Shaping a nanobody against Elizabethkingia KefF

Our target is KefF from Elizabethkingia, the ancillary protein of a glutathione-regulated potassium-efflux system. The site is a largely helical patch near its N-terminus, with neighbouring loops and strands.

Here is the target sequence: MNKTLVIFAHPYFEYSKANIRLIEAYQNIENVTFRDLYEEYPDFNIAAFKERKRLMVYDTIIFHFPMIWFGMPPLLKLWIDEVFDMKWLSGLDTSPVKGKKAYIVLTAGGSQNAYTHNGIYGNPAEDYIKTLTQSLKINHVSVEDIIIIYNSDQLSDYELDHQCKNIRKLALST

And here is our starting binder, a 113-residue nanobody: DVQLVESGGGLVQPGGSLRLSCAASESIKSFRFMAWYRQGPGEQRELVAVIHSRGYTYYADSVKGRFTISRDNAKNMVYLLMSNLRPEDTAVYYCNRFVHTPWGQGTQVTVSS

This is the structural model for those sequences.
């Protein structure tokens, strides 16, 4: 059975009703483990060896985080920096992430129209997370899908339920 | 895994009040979120309320204004104060470290005249 790790990173989660509703999607799925990075590392002291050992048992990673100032949250960036070892690129060390699949669930407060060449943010939302997707790609992790939830704090209950179901379908299929 | 034991359920008249308790087997101080869920007969489990370690709260629309979630980190307890209860509130109520498993046994609340 494929084992899936959800890495959730939201520094301001107490202010995000959308993300409270969305992460319910991961509840009670046998092959899915949910980890809240800001809960695990409130002092930003990443235990890199433990994280690498943890990664060895999972086939799939779901990164779930908000767009914050056109990037990933700082603790998620730090997790990548500390956990991903430059020695893996040499080909001499066995990488615990090589061959894994990744999915990204990104929430954005802005609209899809804002995230266009003609919008006030000037680029598609995917362009602002290339630091994550490129880091995964160069380490031979296949990014299978990127789910972007726009207007995240303005969604109706119906829209949130729909997105939660989509995320749950993703998590169940992994 | 933290073990969570729910209590305080029972039979109550419409318009009545109950206070549910959740005892944790270890310190909950570091848990960012604790939550109450409920599952009515033949229904899926639904989120009722969430409380952050800093005291911020979230409530489902169906219970907003009637239910109050609180936590006592010193006693490792989470509470749900339910007021103005309705027959629709009849369910098994579960305490949970939000999104984390496993589920406890729950406590039955029955609102009936």
């Amino acid at each position: 059975m494929n084992k899936t790790l959800v890495i959730f990173a939201h520094p301001y989660f107490e202010y995000s009703k959308a993300n409270i509703r969305l992460i319910e999607a991961y509840q009670n799925i046998e092959n899915v483990t949910f980890r809240d990075l800001y809960e695990e590392y409130p002092d930003f002291n990443i235990a890199a060896f433990k994280e690498r050992k943890r990664l060895m048992v999972y086939d799939t990673i779901i990164f779930h985080f908000p767009m914050i100032w056109f990037g990933m949250p700082p603790l998620l960036k730090l997790w990548i920096d500390e956990v991903f070892d430059m020695k893996w690129l040499s080909g001499l060390d066995t990488s615990p992430v090589k061959g894994k699949k990744a999915y990204i669930v990104l929430t954005a407060g802005g609209s899809q129209n804002a995230y266009t060449h003609n919008g006030i943010y000037g680029n598609p939302a995917e362009d602002y997370i290339k630091t994550l997707t490129q880091s995964l790609k160069i380490n031979h992790v296949s990014v299978e899908d990127i789910i972007i939830i726009y207007n995240s704090d303005q969604l109706s209950d119906y829209e949130l339920d729909h997105q939660c179901k989509n995320i749950r379908k993703l998590a169940l299929s992994t | 895994d933290v073990q969570l034991v729910e209590s305080g359920g029972g039979l109550v008249q419409p318009g009545g009040s109950l206070r549910l308790s959740c005892a944790a087997s270890e310190s909950i101080k570091s848990f960012r979120f604790m939550a109450w869920y409920r599952q009515g007969p033949g229904e899926q489990r639904e989120l009722v309320a969430v409380i952050h370690s800093r005291g911020y709260t979230y409530y489902a629309d169906s219970v907003k204004g009637r239910f109050t979630i609180s936590r006592d980190n010193a006693k490792n307890m989470v509470y749900l104060l339910m007021s103005n209860l309705r027959p629709e509130d009849t369910a098994v109520y579960y305490c949970n470290r939000f999104v984390h498993t496993p589920w406890g046994q729950g406590t039955q609340v029955t609102v009936s005249s």

Numbering runs sequentially along each chain, with no antibody scheme. The site offers greasy side chains in F13, I20, I23 and F34, and acidic ones in E14, E24, D36, E39 and E40. Every structure and outcome here is computed, and none is measured. Each step mutates the best binder so far, which I call the template.

We begin with F to Q at position 31 in CDR1, plus Y to R at 56 and Y to T at 58 in CDR2. So, variant versus template: the variant is predicted to bind more weakly. The binder's F31 only grazes the target's E39, but Y56 rests on the target's E14 and Y15, and Y58 on its K17 and I20. The variant has no reliable placement, so I can only suspect that those tyrosine rings are missed.

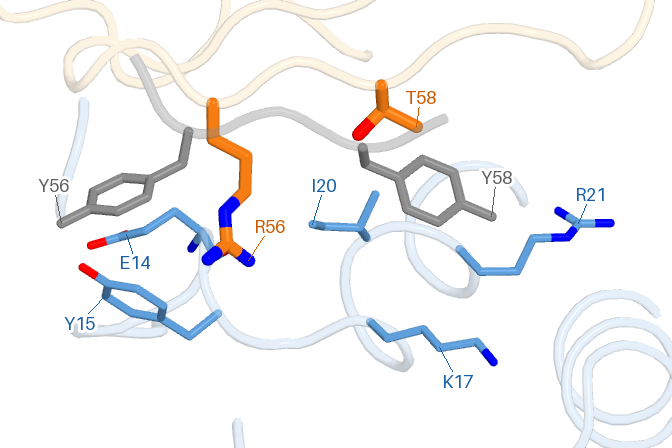
Y to R at 56 and Y to T at 58 near the target's E14, Y15, K17 and I20, with old side chains gray, new ones orange and target residues blue. Each close-up shows one of several predicted models, with close polar atoms joined by dashes; the text counts only contacts that most of the models share.

Next come S to R at position 30 and R to Y at 32, both in CDR1. I'd call this pair a heavy loser for predicted binding. The binder's S30 hardly reaches the target, whereas R32 forms a salt bridge to the target's D36, hydrogen-bonds to the backbone of H10, and lies against Y38 and E39. Tyrosine cannot supply that charge, a plausible explanation, though the variant gives no trustworthy pose.

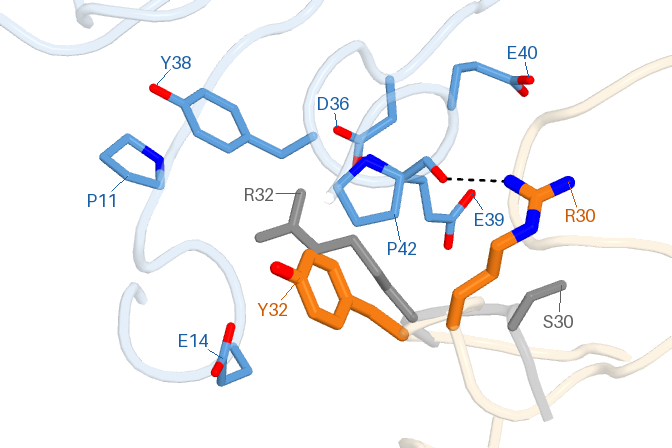
R to Y at 32 and S to R at 30, with the target's D36, Y38 and E39.

Now take H to F at position 52, in CDR2. With this mutation, the binder is predicted to bind more readily. Histidine touches only the target's E14, while phenylalanine also reaches F13 and I20, and I infer that a nonpolar ring suits those greasy neighbours. The binder's R32 also shifts, trading its packing on the target's D36 and Y38 for contact with F13 and a salt bridge to E14. This becomes our template.

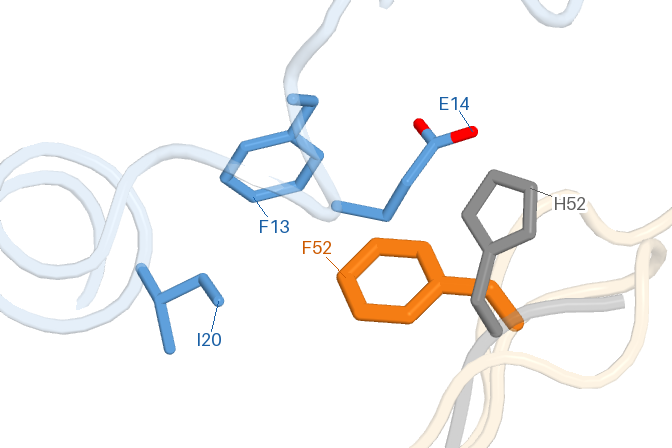
H to F at 52, beside the target's F13, E14 and I20.

The next step combines R to Q at position 32, Y to G at 58, and F to M at 98 in CDR3. Introduced into this binder, they are a major predicted setback. Glutamine lacks arginine's charge, glycine has no side chain to lay on the target's I20, and methionine replaces a ring that sits against its F13, I20 and I23. No dependable complex emerges, and we cannot divide the blame.

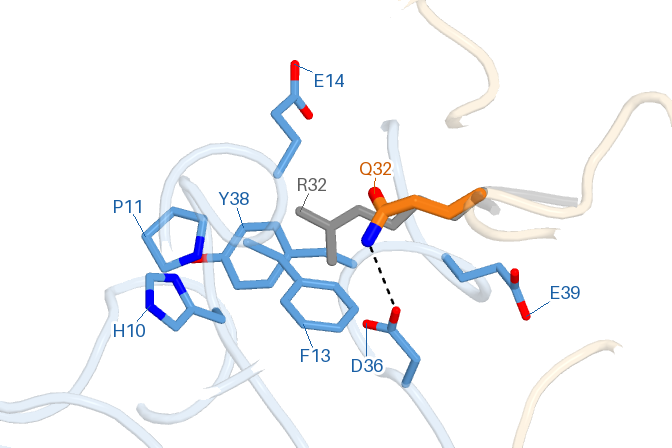
R to Q at 32, among the target's H10, E14, D36 and E39.

Consider R to T at position 32, with R to F at 97 and T to S at 101 in CDR3. This variant should bind far less tightly than the template. The binder's T32 hydrogen-bonds to the target's E39, but the salt bridges to E14 and D36 are gone. Its F97 makes no lasting contact where arginine paired with E39, and S101 loses a faint touch on the target's N28. Removing two positive charges from an acidic surface is the likely cost.

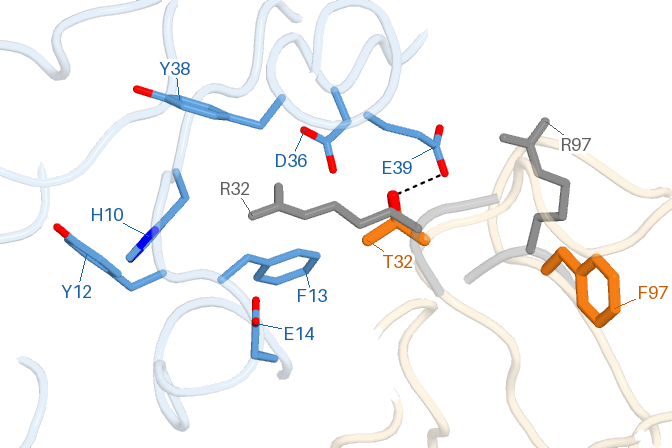
R to T at 32 and R to F at 97, near the target's E14, D36 and E39.

Then we have F to Y at position 52, Y to W at 58 and F to K at 98. The computed verdict is strongly detrimental. In the template, all three binder rings touch the target's I20. The mutations bring a hydroxyl, a bulkier ring and a charge to that area, but with no credible pose, contacts cannot tell us which matters.

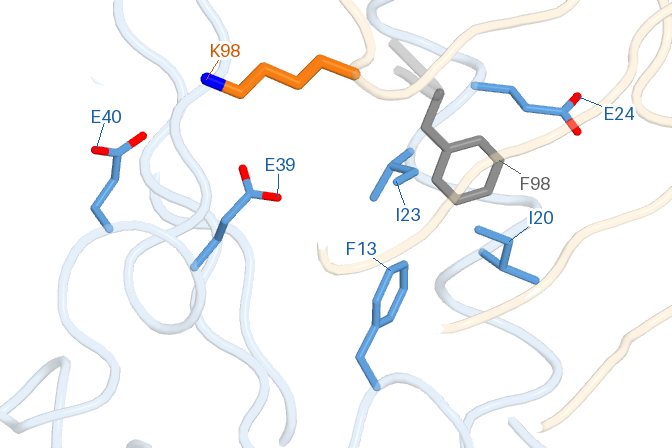
F to K at 98, with the target's F13, I20, I23, E39 and E40.

Now we try F to V at position 52, F to W at 98 and T to D at 101. So, against the template, predicted binding is much weaker. Valine shortens one binder side chain facing the target's F13 and I20, tryptophan enlarges another, and aspartate brings negative charge toward an already acidic site. Any of these could hurt, and the modelled placement is too uncertain to say.

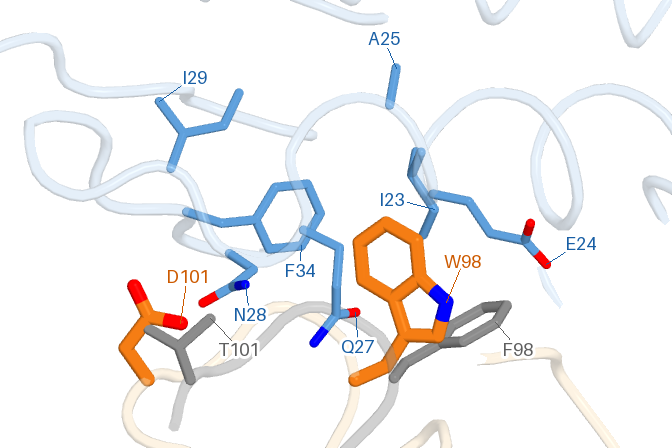
F to W at 98 and T to D at 101, near the target's I23, E24, Q27 and N28.

Next are F to W at position 33 in CDR1, F to Y at 52 and T to Y at 101. I'd call these a substantial loser in the prediction. The binder's W33 keeps the target's F13 and adds E14, while Y101 finds no stable partner. Its Y52 holds only E14, giving up F13 and I20, and its R32 loses the salt bridge to E14. Perhaps the hydroxyl suits the greasy patch poorly, or the larger ring at 33 crowds it.

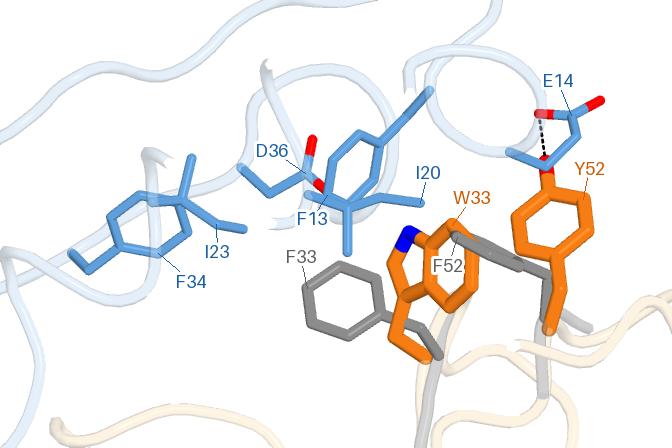
F to W at 33 and F to Y at 52, around the target's F13, E14 and I20.

Here is Y to I at position 56, alone. The binder is expected to bind about as before. Isoleucine still lies against the target's E14 and Y15, though without the hydrogen bond that tyrosine makes to Y15 in this template. That suggests packing is enough here. The template stays as it is.

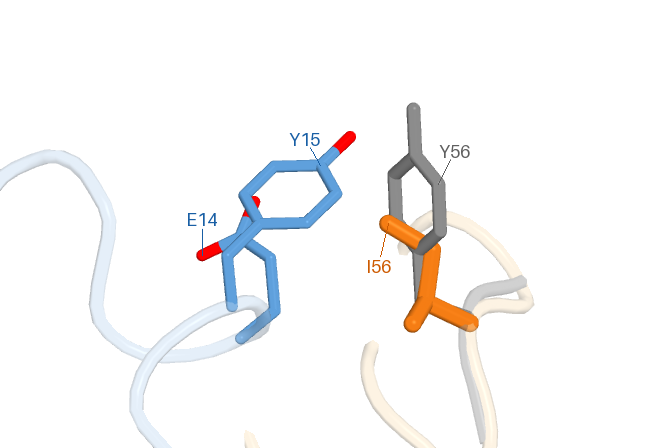
Y to I at 56, against the target's E14 and Y15.

We move to F to V at position 52 with F to Y at 98. In this binder, the pair is a setback for predicted binding. The binder's Y98 keeps the target's I20 and I23, exchanges F13 for E24, and hydrogen-bonds to the backbone of I20. Its V52 has no consistent contact at all. My reading is that valine is too short to do the ring's job, although the mutations are not separated.

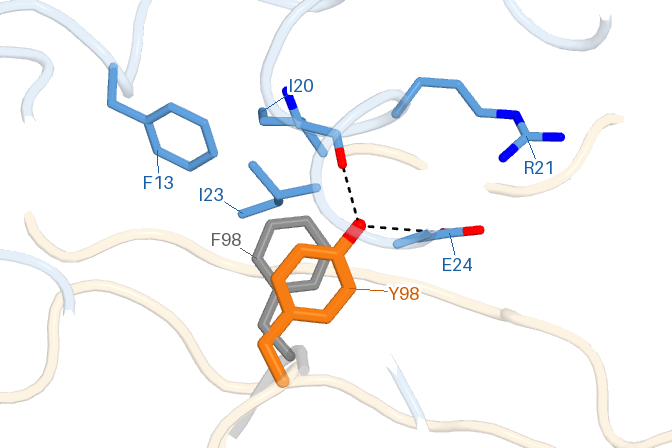
F to Y at 98, with the target's F13, I20, I23 and E24.

Now come R to K at position 32 and F to L at 33. This variant should bind much less tightly than the template. The binder's L33 still touches the target's F13, and K32 keeps the salt bridge to D36 and the contacts with E39. But lysine loses H10, F13 and E14. Charge alone may fall short of arginine's broad, flat head, which bonds in several directions, though the lost ring at 33 may also count.

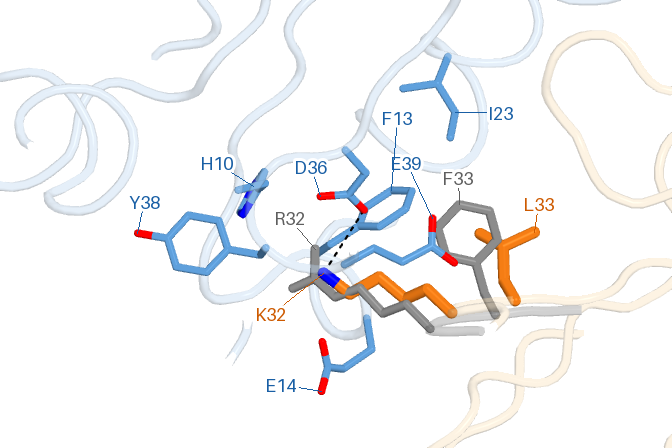
R to K at 32 and F to L at 33, near the target's H10, F13, E14 and D36.

Back in CDR2, we make R to Y at position 54 and Y to F at 56. The verdict from modelling is detrimental. The binder's R54 forms a salt bridge with the target's E14, and tyrosine offers nothing steady in its place. Its F56 keeps the packing on E14 and Y15 but drops the hydrogen bond. Since isoleucine drops that bond at little apparent cost, I suspect the lost charge.

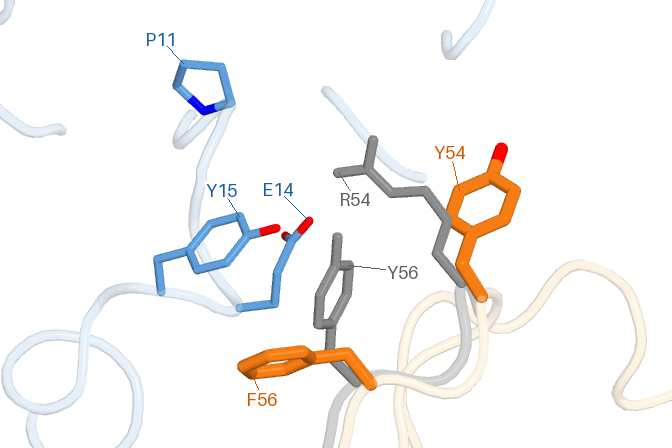
R to Y at 54 and Y to F at 56, beside the target's E14 and Y15.

Next is R to S at position 32, by itself. Set against the template, the variant is predicted to bind far more weakly. Serine hydrogen-bonds to the target's D36 and E39, but it forms no salt bridges and no longer reaches H10, F13 or E14. This step isolates the position, and I infer that small polar contacts cannot replace arginine's reach and charge.

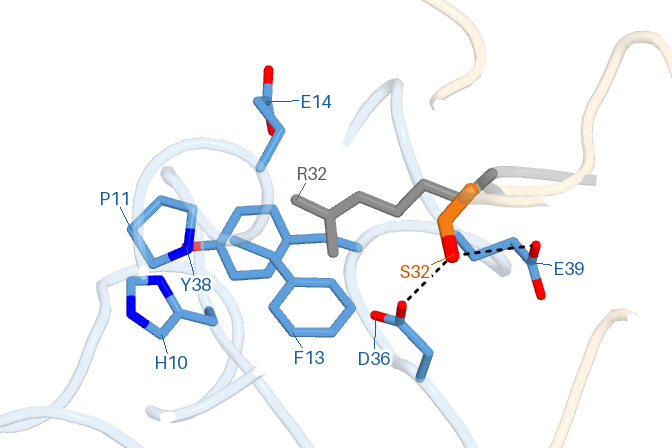
R to S at 32, among the target's H10, F13, E14, D36 and E39.

Now take F to R at position 98. I'd call this a winner for predicted binding. The side chain leaves the target's F13, I20 and I23 and forms salt bridges with E39 and E40. The binder's framework Y37 also gains a hydrogen bond to the target's E24. Pairing with acids apparently outweighs the lost packing. Lysine here was part of a poor variant, but had two other mutations alongside it. We carry R98 into the template.

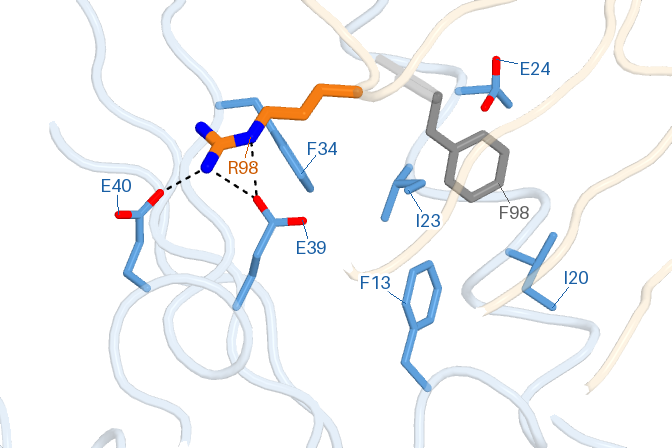
F to R at 98, with the target's F13, I20, I23, E39 and E40.

Then come Y to I at position 56 and H to G at 100, in CDR3. With these, the binder is expected to bind more readily. Its I56 again rests on the target's E14 and Y15. Glycine gives up histidine's contacts with the target's N28, I29 and V32, and merely brushes Q27, so contacts do not explain the gain. Glycine may let the loop settle more comfortably, but isoleucine's earlier neutral result came on a different template, so credit remains uncertain. Both mutations go forward.

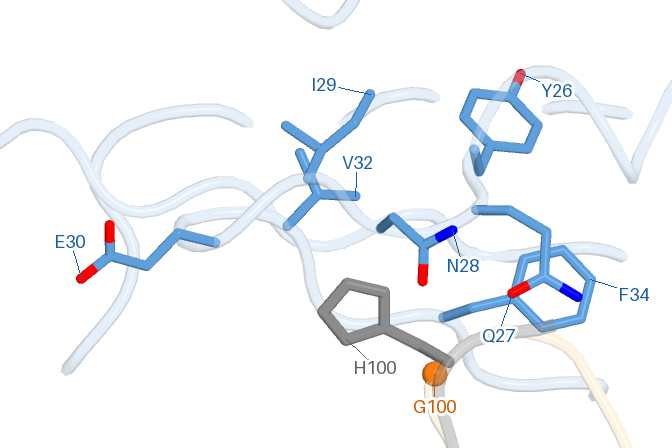
H to G at 100, near the target's Q27, N28, I29 and V32.

Consider I to L at position 56, R to K at 97 and G to V at 100. Together they are a severe setback for modelled binding. The binder's L56 keeps the target's E14 and Y15, K97 keeps the salt bridge to E39, and V100 adds packing on T33 and F34. Nothing there accounts for the drop. A branched residue at 100 might strain the loop, but that is conjecture.

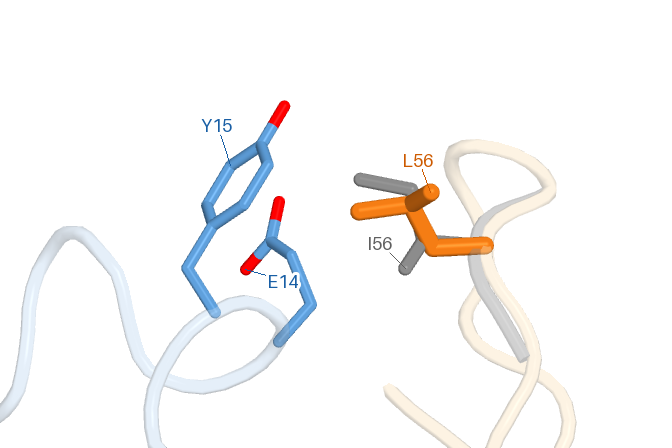
I to L at 56, against the target's E14 and Y15.

Now we make F to Y at position 33, with V to I at 99 and T to A at 101 in CDR3. This variant should bind more tightly than the template. The binder's Y33 stays on the target's F13, and position 101 has no regular contact before or after. Its I99 keeps valine's hold on the target's I23, Y26, Q27 and F34 and adds E24. The backbone of binder G100 gains a hydrogen bond to Q27, while R32 loses its bonds to the target's P11 and E14. Fuller packing at 99 may help, but the mutations arrive together, and we keep all three.

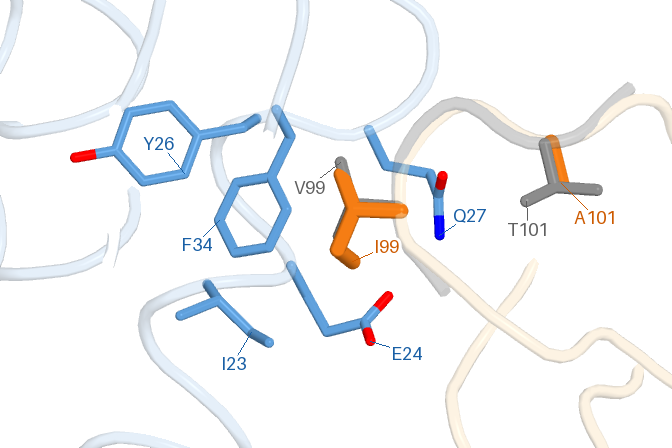
V to I at 99 and T to A at 101, with the target's I23, E24, Y26, Q27 and F34.

That template is our best design overall, with a confidently modelled interface and far better predicted binding than the start. It carries the new residues Y33, F52, I56, R98, I99, G100 and A101.

Here is its sequence: DVQLVESGGGLVQPGGSLRLSCAASESIKSFRYMAWYRQGPGEQRELVAVIFSRGITYYADSVKGRFTISRDNAKNMVYLLMSNLRPEDTAVYYCNRRIGAPWGQGTQVTVSS

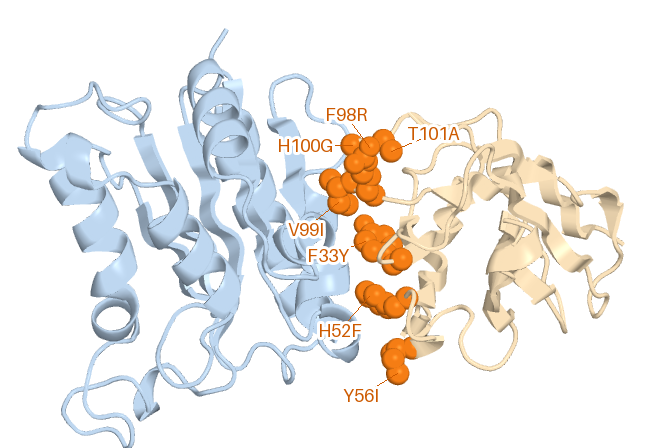
The final complex, with the target pale blue, the binder pale orange and side chains that differ from the start as orange spheres.

So what does this target want? The predictions favor positive charge facing its acids. Above all, that means arginine at binder position 32, reaching the target's D36 and H10, supported by R97 against E39. They also favor arginine over phenylalanine at 98, although its salt bridges are not among the final model's contacts, so its role there is less clear.

For the greasy surface, they favor phenylalanine at binder position 52, across the target's F13 and I20. The best design adds tyrosines at 33 and 58, on the target's F13 and I20 respectively, and isoleucine at 99, against I23, Y26 and F34. At binder position 56, isoleucine packing on E14 and Y15 appears sufficient. Glycine fits at 100, and the framework's Y37 and W103 hydrogen-bond to the target's E24, Q27 and N28.

The clearest thing to avoid is replacing the binder's R32, since every variant that does so is predicted to bind far more weakly. With less certainty, because other mutations accompany them, the predictions disfavor valine or tyrosine at 52, valine at 100, and giving up the arginines at 54 and 97.